Mutating an antibody Fv against a bacterial receiver domain

A tyrosine in a loop, close to a pair of helix glutamates, was the landmark of this site on a bacterial cyclic-phosphate processing Receiver domain-containing protein. All structures and binding effects here were computed, and none should be taken as a laboratory result.

Target: MKVYLDDERPTPKGWHRVYWPEEAIALLQQGTVTEISLDHDLGDDAHGTGYDVVLWIEEAVATQDFQPPVIRVHSANSSARQKMESGISNIKRLSTLG

Starting Fv: VH: QVQLQESGAEVMKPGASVKISCKATGYTFTIYYMEWVKQRPGHGLEWIGEIFPVLGRAYYNEKFKGKATFTADTSSNTAYMQLSSLTSEDSAVYYCAREDNGFDYWGQGTTLTVSS VL: DIELTQSPATLSVTPGDSVSLSCRASQSIEDYLHWYQQKSHESPRLLIKYADELMSGIPSRFSGSGSGTDFTLSINSVETEDFGMYFCQQSYKPPPTFGGGTKLEIK

The two are predicted to dock like this:
């Protein structure tokens, strides 16, 4: 399953849309996600951002031997994108050490 | 084989509430949005909203907020739609459908008749 | 909300004729347009997704085309089982919306 986390943009063909981090995380926990693409800004930062998904994956890889999907970022927010891509690089490092 | 089996036809009085069920088989119920659609003669098809079953998170068309309420029971793979404060405008066929890059599987429809 | 206008409202044909059904969007929806068939007393059935992707099990006489605002469903050599209602639906922007339908009926 390819998962697309975004509140506004049209969903790419063949992708499964979710609106909030907890929905994306619920799908990741099913073990069926092969690829995920994350926006950061989801319309209410108090409800969460795409960065929350990156942090969850990092923790799961580090502590639960979770096999991460291919992770992409499609956010137009440049500072959020840099932060998320830094987390993705760390996930990659942690998963190759296992 | 994916199947969506809806509950049977209902005849109700104005002001009552009704709960329509949609039992899913043949796929992983918890991870696909379940859609609800209204069809009246001469009014075509109207999207009511959807539910994400694993979290019970519902999203509604503004036209149906306060009218429709969605729930899901992941232990029985069944989605529910409750319609409240029924009027004659609620007389319609109601469908559940699975969302997977289009509404690819539909229930058989539940006919609701609201009459005085 | 994005409005979808289907034309004609009714299309009367003889089996063997080839037909085209139109769906027009009030704004660009790219190719996020899906076609459904609904025969009398049946639920809708997804025929074509994303303007031109034929669903598995749908006869090859059905095809779709278009992008942006103008879309066409074509049926080459209509068969008797093809009579019924046809609806378009957009998935570009919430809420998803449906066209008013085209009735394909025997002449």

Numbering is sequential along each chain, not a standard antibody scheme. At the start, the heavy chain covered target Y19, the helix carrying E22, E23, A26 and L27, and the neighbouring M1 and H16. The light chain met the target loop from P10 to K13. Each step was compared with the working design, meaning the best one so far.

1. Predicted binding after light-chain Y50H deteriorated sharply. The CDR-L2 tyrosine had rested against target K13, an arrangement that suits the long hydrocarbon stem of lysine. The histidine could not be placed reliably, so the contacts offered no firm explanation. The starting Fv stayed the working design.

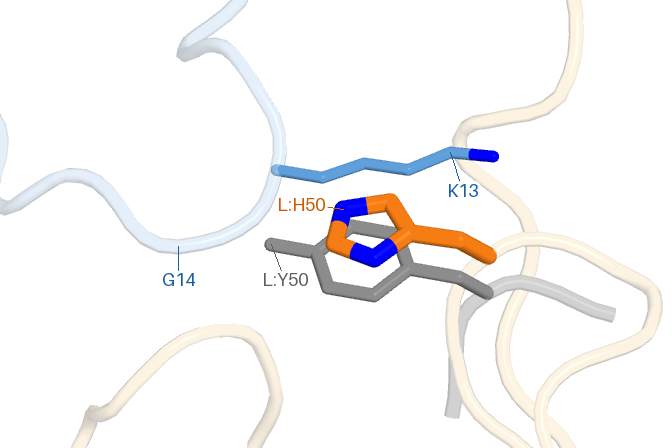
Light-chain Y50H near target K13 and G14, with the old side chain gray, the new one orange and target residues blue. Dashes in these pictures mark polar contacts in a single prediction; the text follows the consensus of the predictions, so the two can differ.

2. The model estimated that heavy-chain Y59F greatly diminished binding, and it was dropped. The CDR-H2 ring still lay against target Y19, but without its hydroxyl it lost the hydrogen bond to target E23. That bond probably mattered in these particular surroundings.

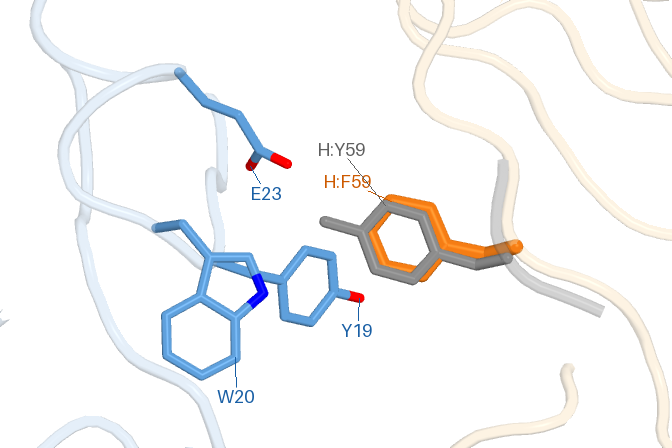
Heavy-chain Y59F with target Y19, W20 and E23.

3. Heavy-chain Y33M and Y59L together seemed to help predicted binding, and both were kept. Each tyrosine had contacted target Y19 and hydrogen-bonded to E23. L59 stayed against Y19, while M33 only grazed target R17 and V18. Heavy-chain R57, originally paired with target E22, now formed its salt bridge with E23, which may have compensated for the missing hydroxyls. Neither mutation could be credited alone.

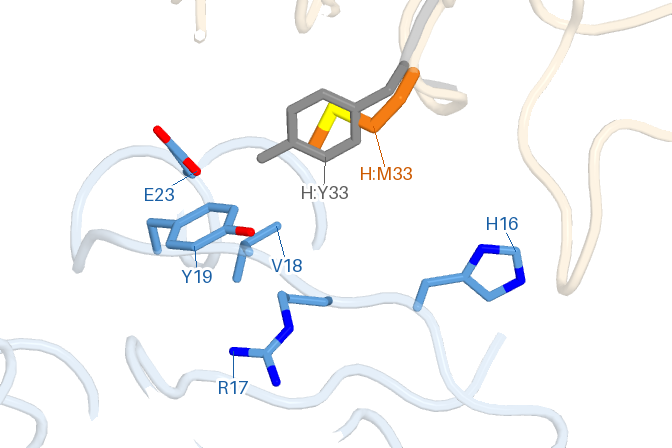
Heavy-chain Y33M with target H16, R17, V18, Y19 and E23.

4. Modelled binding deteriorated after heavy-chain R57L and L59Y, so neither was kept. Y59 regained its hydrogen bond to target E23 and touched Y19 and W20, and heavy-chain M33 reached Y19. L57 lay against target E22 and E23 but could not form a salt bridge. Losing a positive charge beside two glutamates was a plausible cost, though the mutations were not separated.

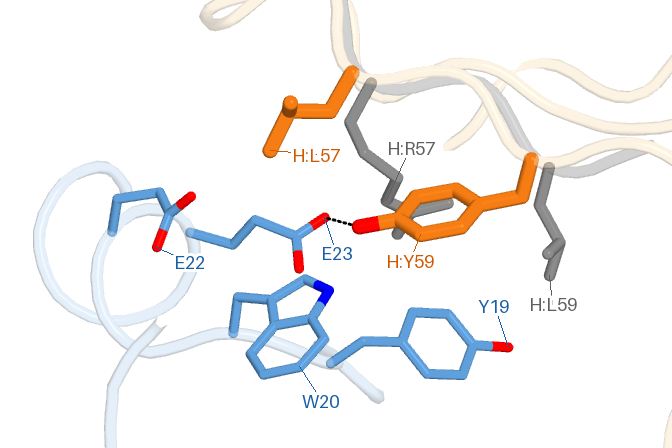
Heavy-chain L59Y and R57L with target Y19, W20, E22 and E23.

5. By the model's estimate, heavy-chain Y32L boosted binding, and it joined the working design. Both side chains sat against target H16. The visible gain was nearby in CDR-H1, where heavy-chain T30 made two hydrogen bonds to target Q30, one involving backbone. The smaller leucine may have let the loop settle more favorably.

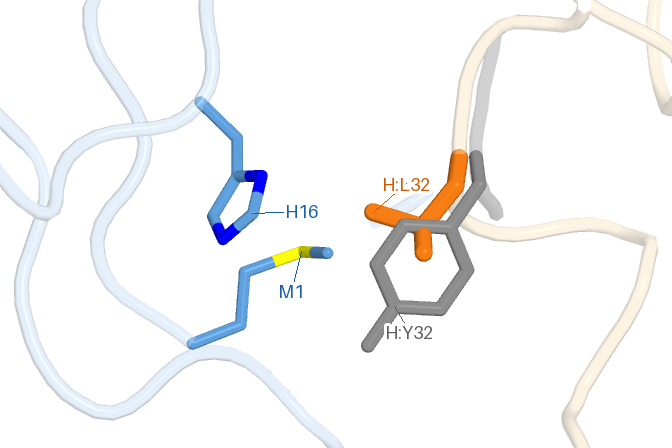
Heavy-chain Y32L with target M1 and H16.

6. Heavy-chain N101F with light-chain Y92F appeared to hurt in the prediction, and both were discarded. In CDR-H3, N101 had hydrogen-bonded to the backbone of target G14 and W15. Phenylalanine touched those residues and H16, but had no polar group to offer. Light-chain F92 kept the contact with target P10, while heavy-chain T30 lost its backbone bond to Q30. The lost hydrogen bonds were the likelier cause, although neither mutation was tried alone.

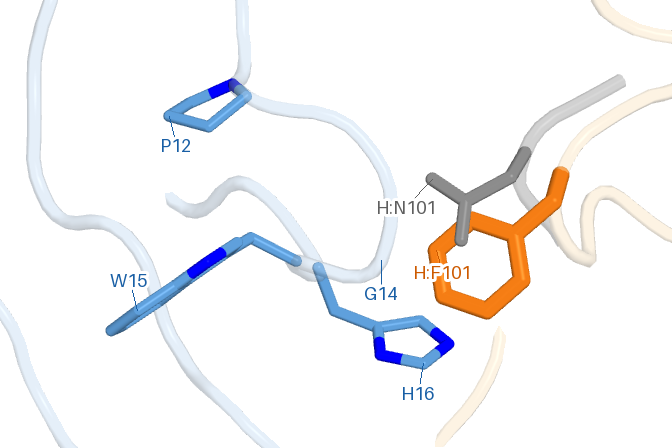
Heavy-chain N101F with target P12, G14, W15 and H16.

7. Computed binding fell after heavy-chain L32V, so leucine stayed. Valine made no lasting contact with target H16, both bonds from heavy-chain T30 to target Q30 vanished, and heavy-chain R57 lost some packing against target E23. Position 32 apparently wanted less bulk than tyrosine but more reach than valine.

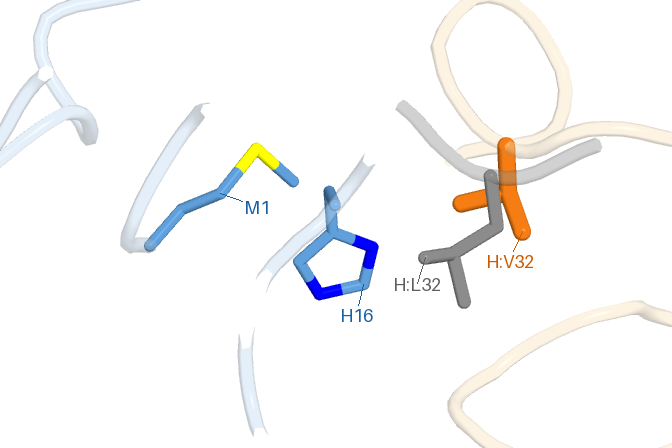
Heavy-chain L32V with target M1 and H16.

8. The model estimated that heavy-chain I31E left binding about the same, and it was not adopted. Isoleucine had nestled against target M1 and L27. Glutamate kept M1, gave up L27 and hydrogen-bonded to target T32, perhaps an even trade of hydrophobic contact for polar contact.

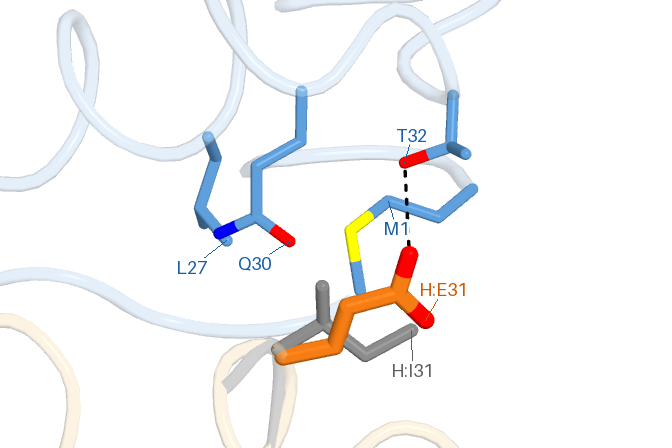
Heavy-chain I31E with target M1, L27, Q30 and T32.

9. The light-chain E53T mutation seemed to do little to predicted binding, and the working design stood. The glutamate had only brushed target K13, and threonine made no consistent target contact. Despite the complementary charges, there was probably little interaction to lose.

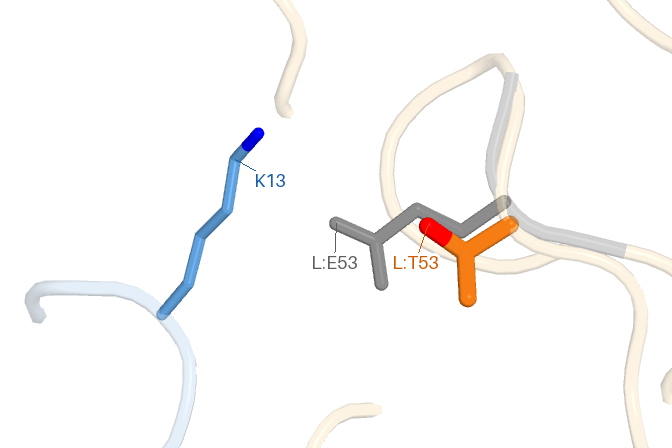
Light-chain E53T with target K13.

10. Predicted binding improved after heavy-chain V54A, which was carried forward. Valine and alanine both made only glancing contact with target A26 and Q30, but heavy-chain F52 now reached A26 as well. Trimming the branched side chain may have let CDR-H2 sit more snugly on the helix.

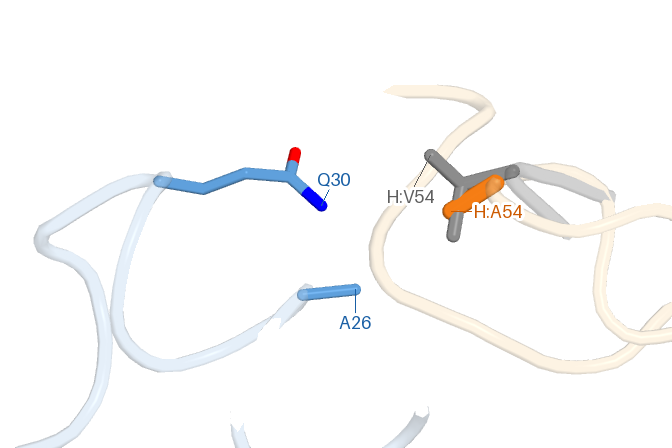
Heavy-chain V54A with target A26 and Q30.

11. Tried on this updated design, light-chain Y50H was estimated to diminish binding and was again left out. This time histidine lay against target K13, as tyrosine had, and light-chain E53 gained a salt bridge to that lysine. The contacts did not explain the decline, though the smaller, more polar ring may have covered the lysine less well.

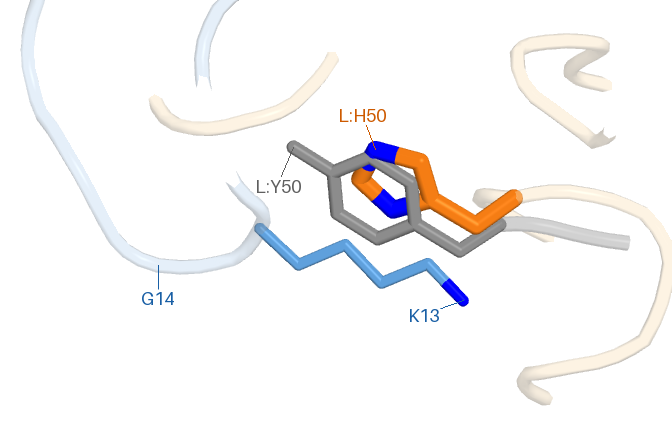
Light-chain Y50H with target K13 and G14.

12. Heavy-chain F52L seemed to hurt badly in the model and was rejected. Phenylalanine had spanned target E23, A26 and L27, whereas leucine reached only E23. Heavy-chain I31 picked up target Q30, but heavy-chain T30 lost its backbone bond there. The broad ring was probably needed to cover the hydrophobic part of the helix.

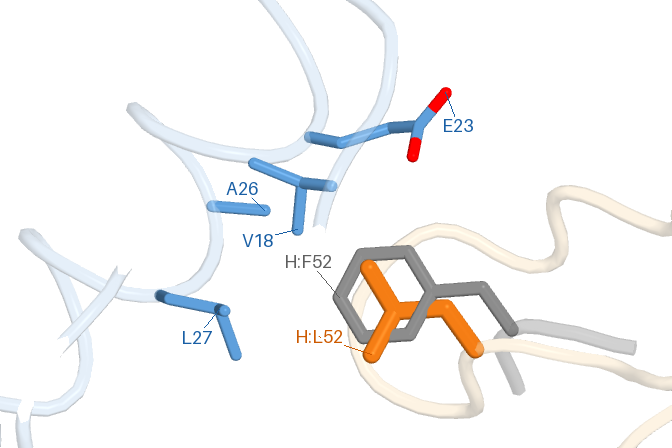
Heavy-chain F52L with target V18, E23, A26 and L27.

13. Expected binding dropped steeply after heavy-chain L55N, so L55 was retained. Leucine had lain across target E22, E23 and A26. The similarly sized but polar asparagine only skimmed the glutamates, and heavy-chain F52 lost A26 too. Even beside charged residues, this spot seemed to call for hydrocarbon, which can contact both alanine and the glutamate stems.

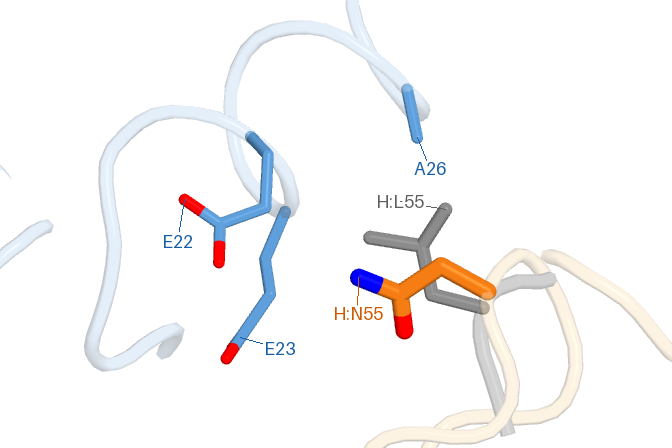
Heavy-chain L55N with target E22, E23 and A26.

14. The model estimated no real change in binding for light-chain Y32L, and tyrosine remained. It had contacted target P10 and T11 and hydrogen-bonded to the T11 backbone, while leucine made only faint contact with this loop. Heavy-chain N101 also lost its bond to target G14. Gains elsewhere may have offset this: light-chain Y50 bonded to the G14 backbone, light-chain E53 paired with target K13, and heavy-chain I31 touched target Q30.

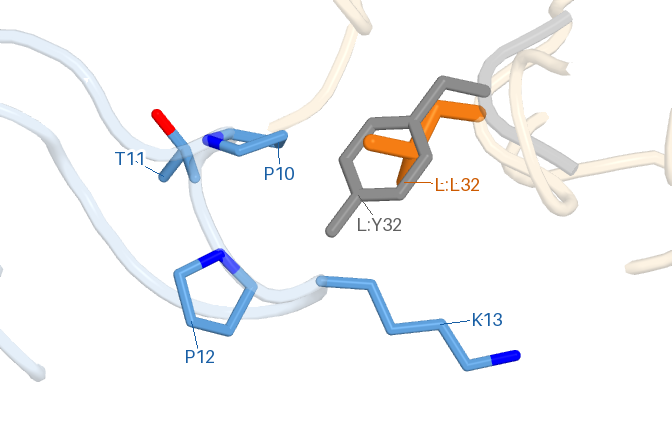
Light-chain Y32L with target P10, T11, P12 and K13.

15. Heavy-chain T30F appeared to hurt predicted binding and was set aside. Threonine's two hydrogen bonds to target Q30 gave way to simple packing, and heavy-chain F52 slipped off target A26. A bulky ring here may have disturbed the fit along the helix.

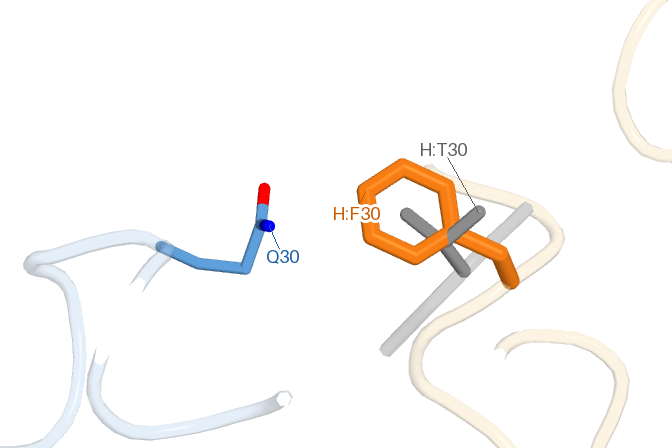
Heavy-chain T30F with target Q30.

16. Modelled binding deteriorated sharply after heavy-chain T30Y, so threonine stayed. Tyrosine touched target Q30 and made one hydrogen bond to it, but the backbone bond was gone and heavy-chain F52 again lost target A26. Both aromatic substitutions thus pointed to a size problem, although the contacts did not show why tyrosine fared worse.

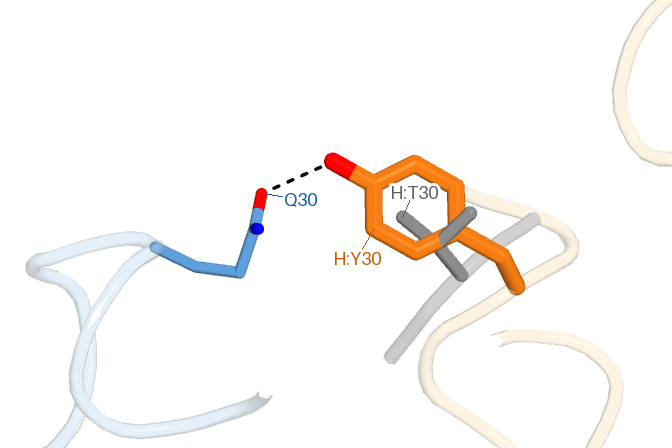
Heavy-chain T30Y with target Q30.

17. Heavy-chain L55F with light-chain Y32R was estimated to diminish binding greatly, and neither was kept. F55 touched target E22 and E23 but not A26, which heavy-chain F52 also lost. Light-chain R32 kept the bond to the target T11 backbone without the packing against P10 and T11. Light-chain E53 paired with target K13, while heavy-chain N101 lost its bond to target G14. The A26 loss echoed step 13, but either mutation could have been responsible.

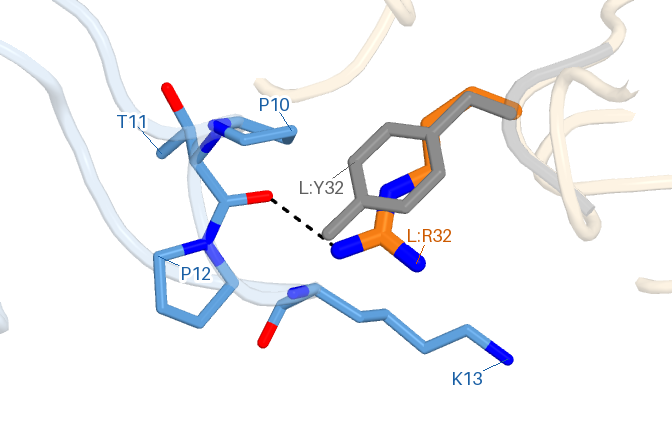
Light-chain Y32R with target P10, T11, P12 and K13.

The best design overall came from step 10 and carried heavy-chain Y32L, Y33M, V54A and Y59L, with the light chain unchanged. It was predicted to bind far better than the start, with a confidently modelled interface.

Final Fv: VH: QVQLQESGAEVMKPGASVKISCKATGYTFTILMMEWVKQRPGHGLEWIGEIFPALGRALYNEKFKGKATFTADTSSNTAYMQLSSLTSEDSAVYYCAREDNGFDYWGQGTTLTVSS VL: DIELTQSPATLSVTPGDSVSLSCRASQSIEDYLHWYQQKSHESPRLLIKYADELMSGIPSRFSGSGSGTDFTLSINSVETEDFGMYFCQQSYKPPPTFGGGTKLEIK

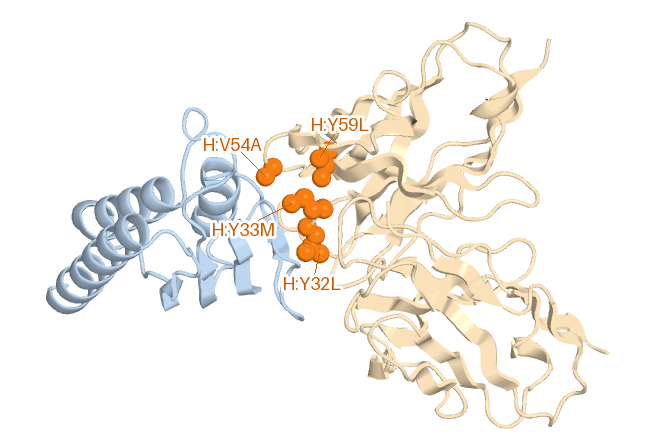
The whole final complex, with the target pale blue, the binder pale orange and side chains that differ from the start as orange spheres.

The predictions favored close hydrophobic cover of the target helix around E23, A26 and L27, with an aromatic ring at heavy-chain 52, leucine at 55 and a small residue at 54. The best design also had heavy-chain R57 paired with target E23 and L59 against Y19, alongside M33. In CDR-H1, the preference was for a small polar residue at 30 bonding to target Q30, and leucine at 32 against H16. Along the target loop, the predictions favored tyrosine at light-chain 50 against K13, which light-chain D31 also paired with, and probably a polar heavy-chain 101 for the G14 and W15 backbone. Heavy-chain 31 and light-chain 32 and 53 each tolerated a substitution. The changes to avoid were rings at heavy-chain 30, shrinking heavy-chain F52 or L32, a polar residue at heavy-chain 55, and taking a polar partner from target E23 without a replacement.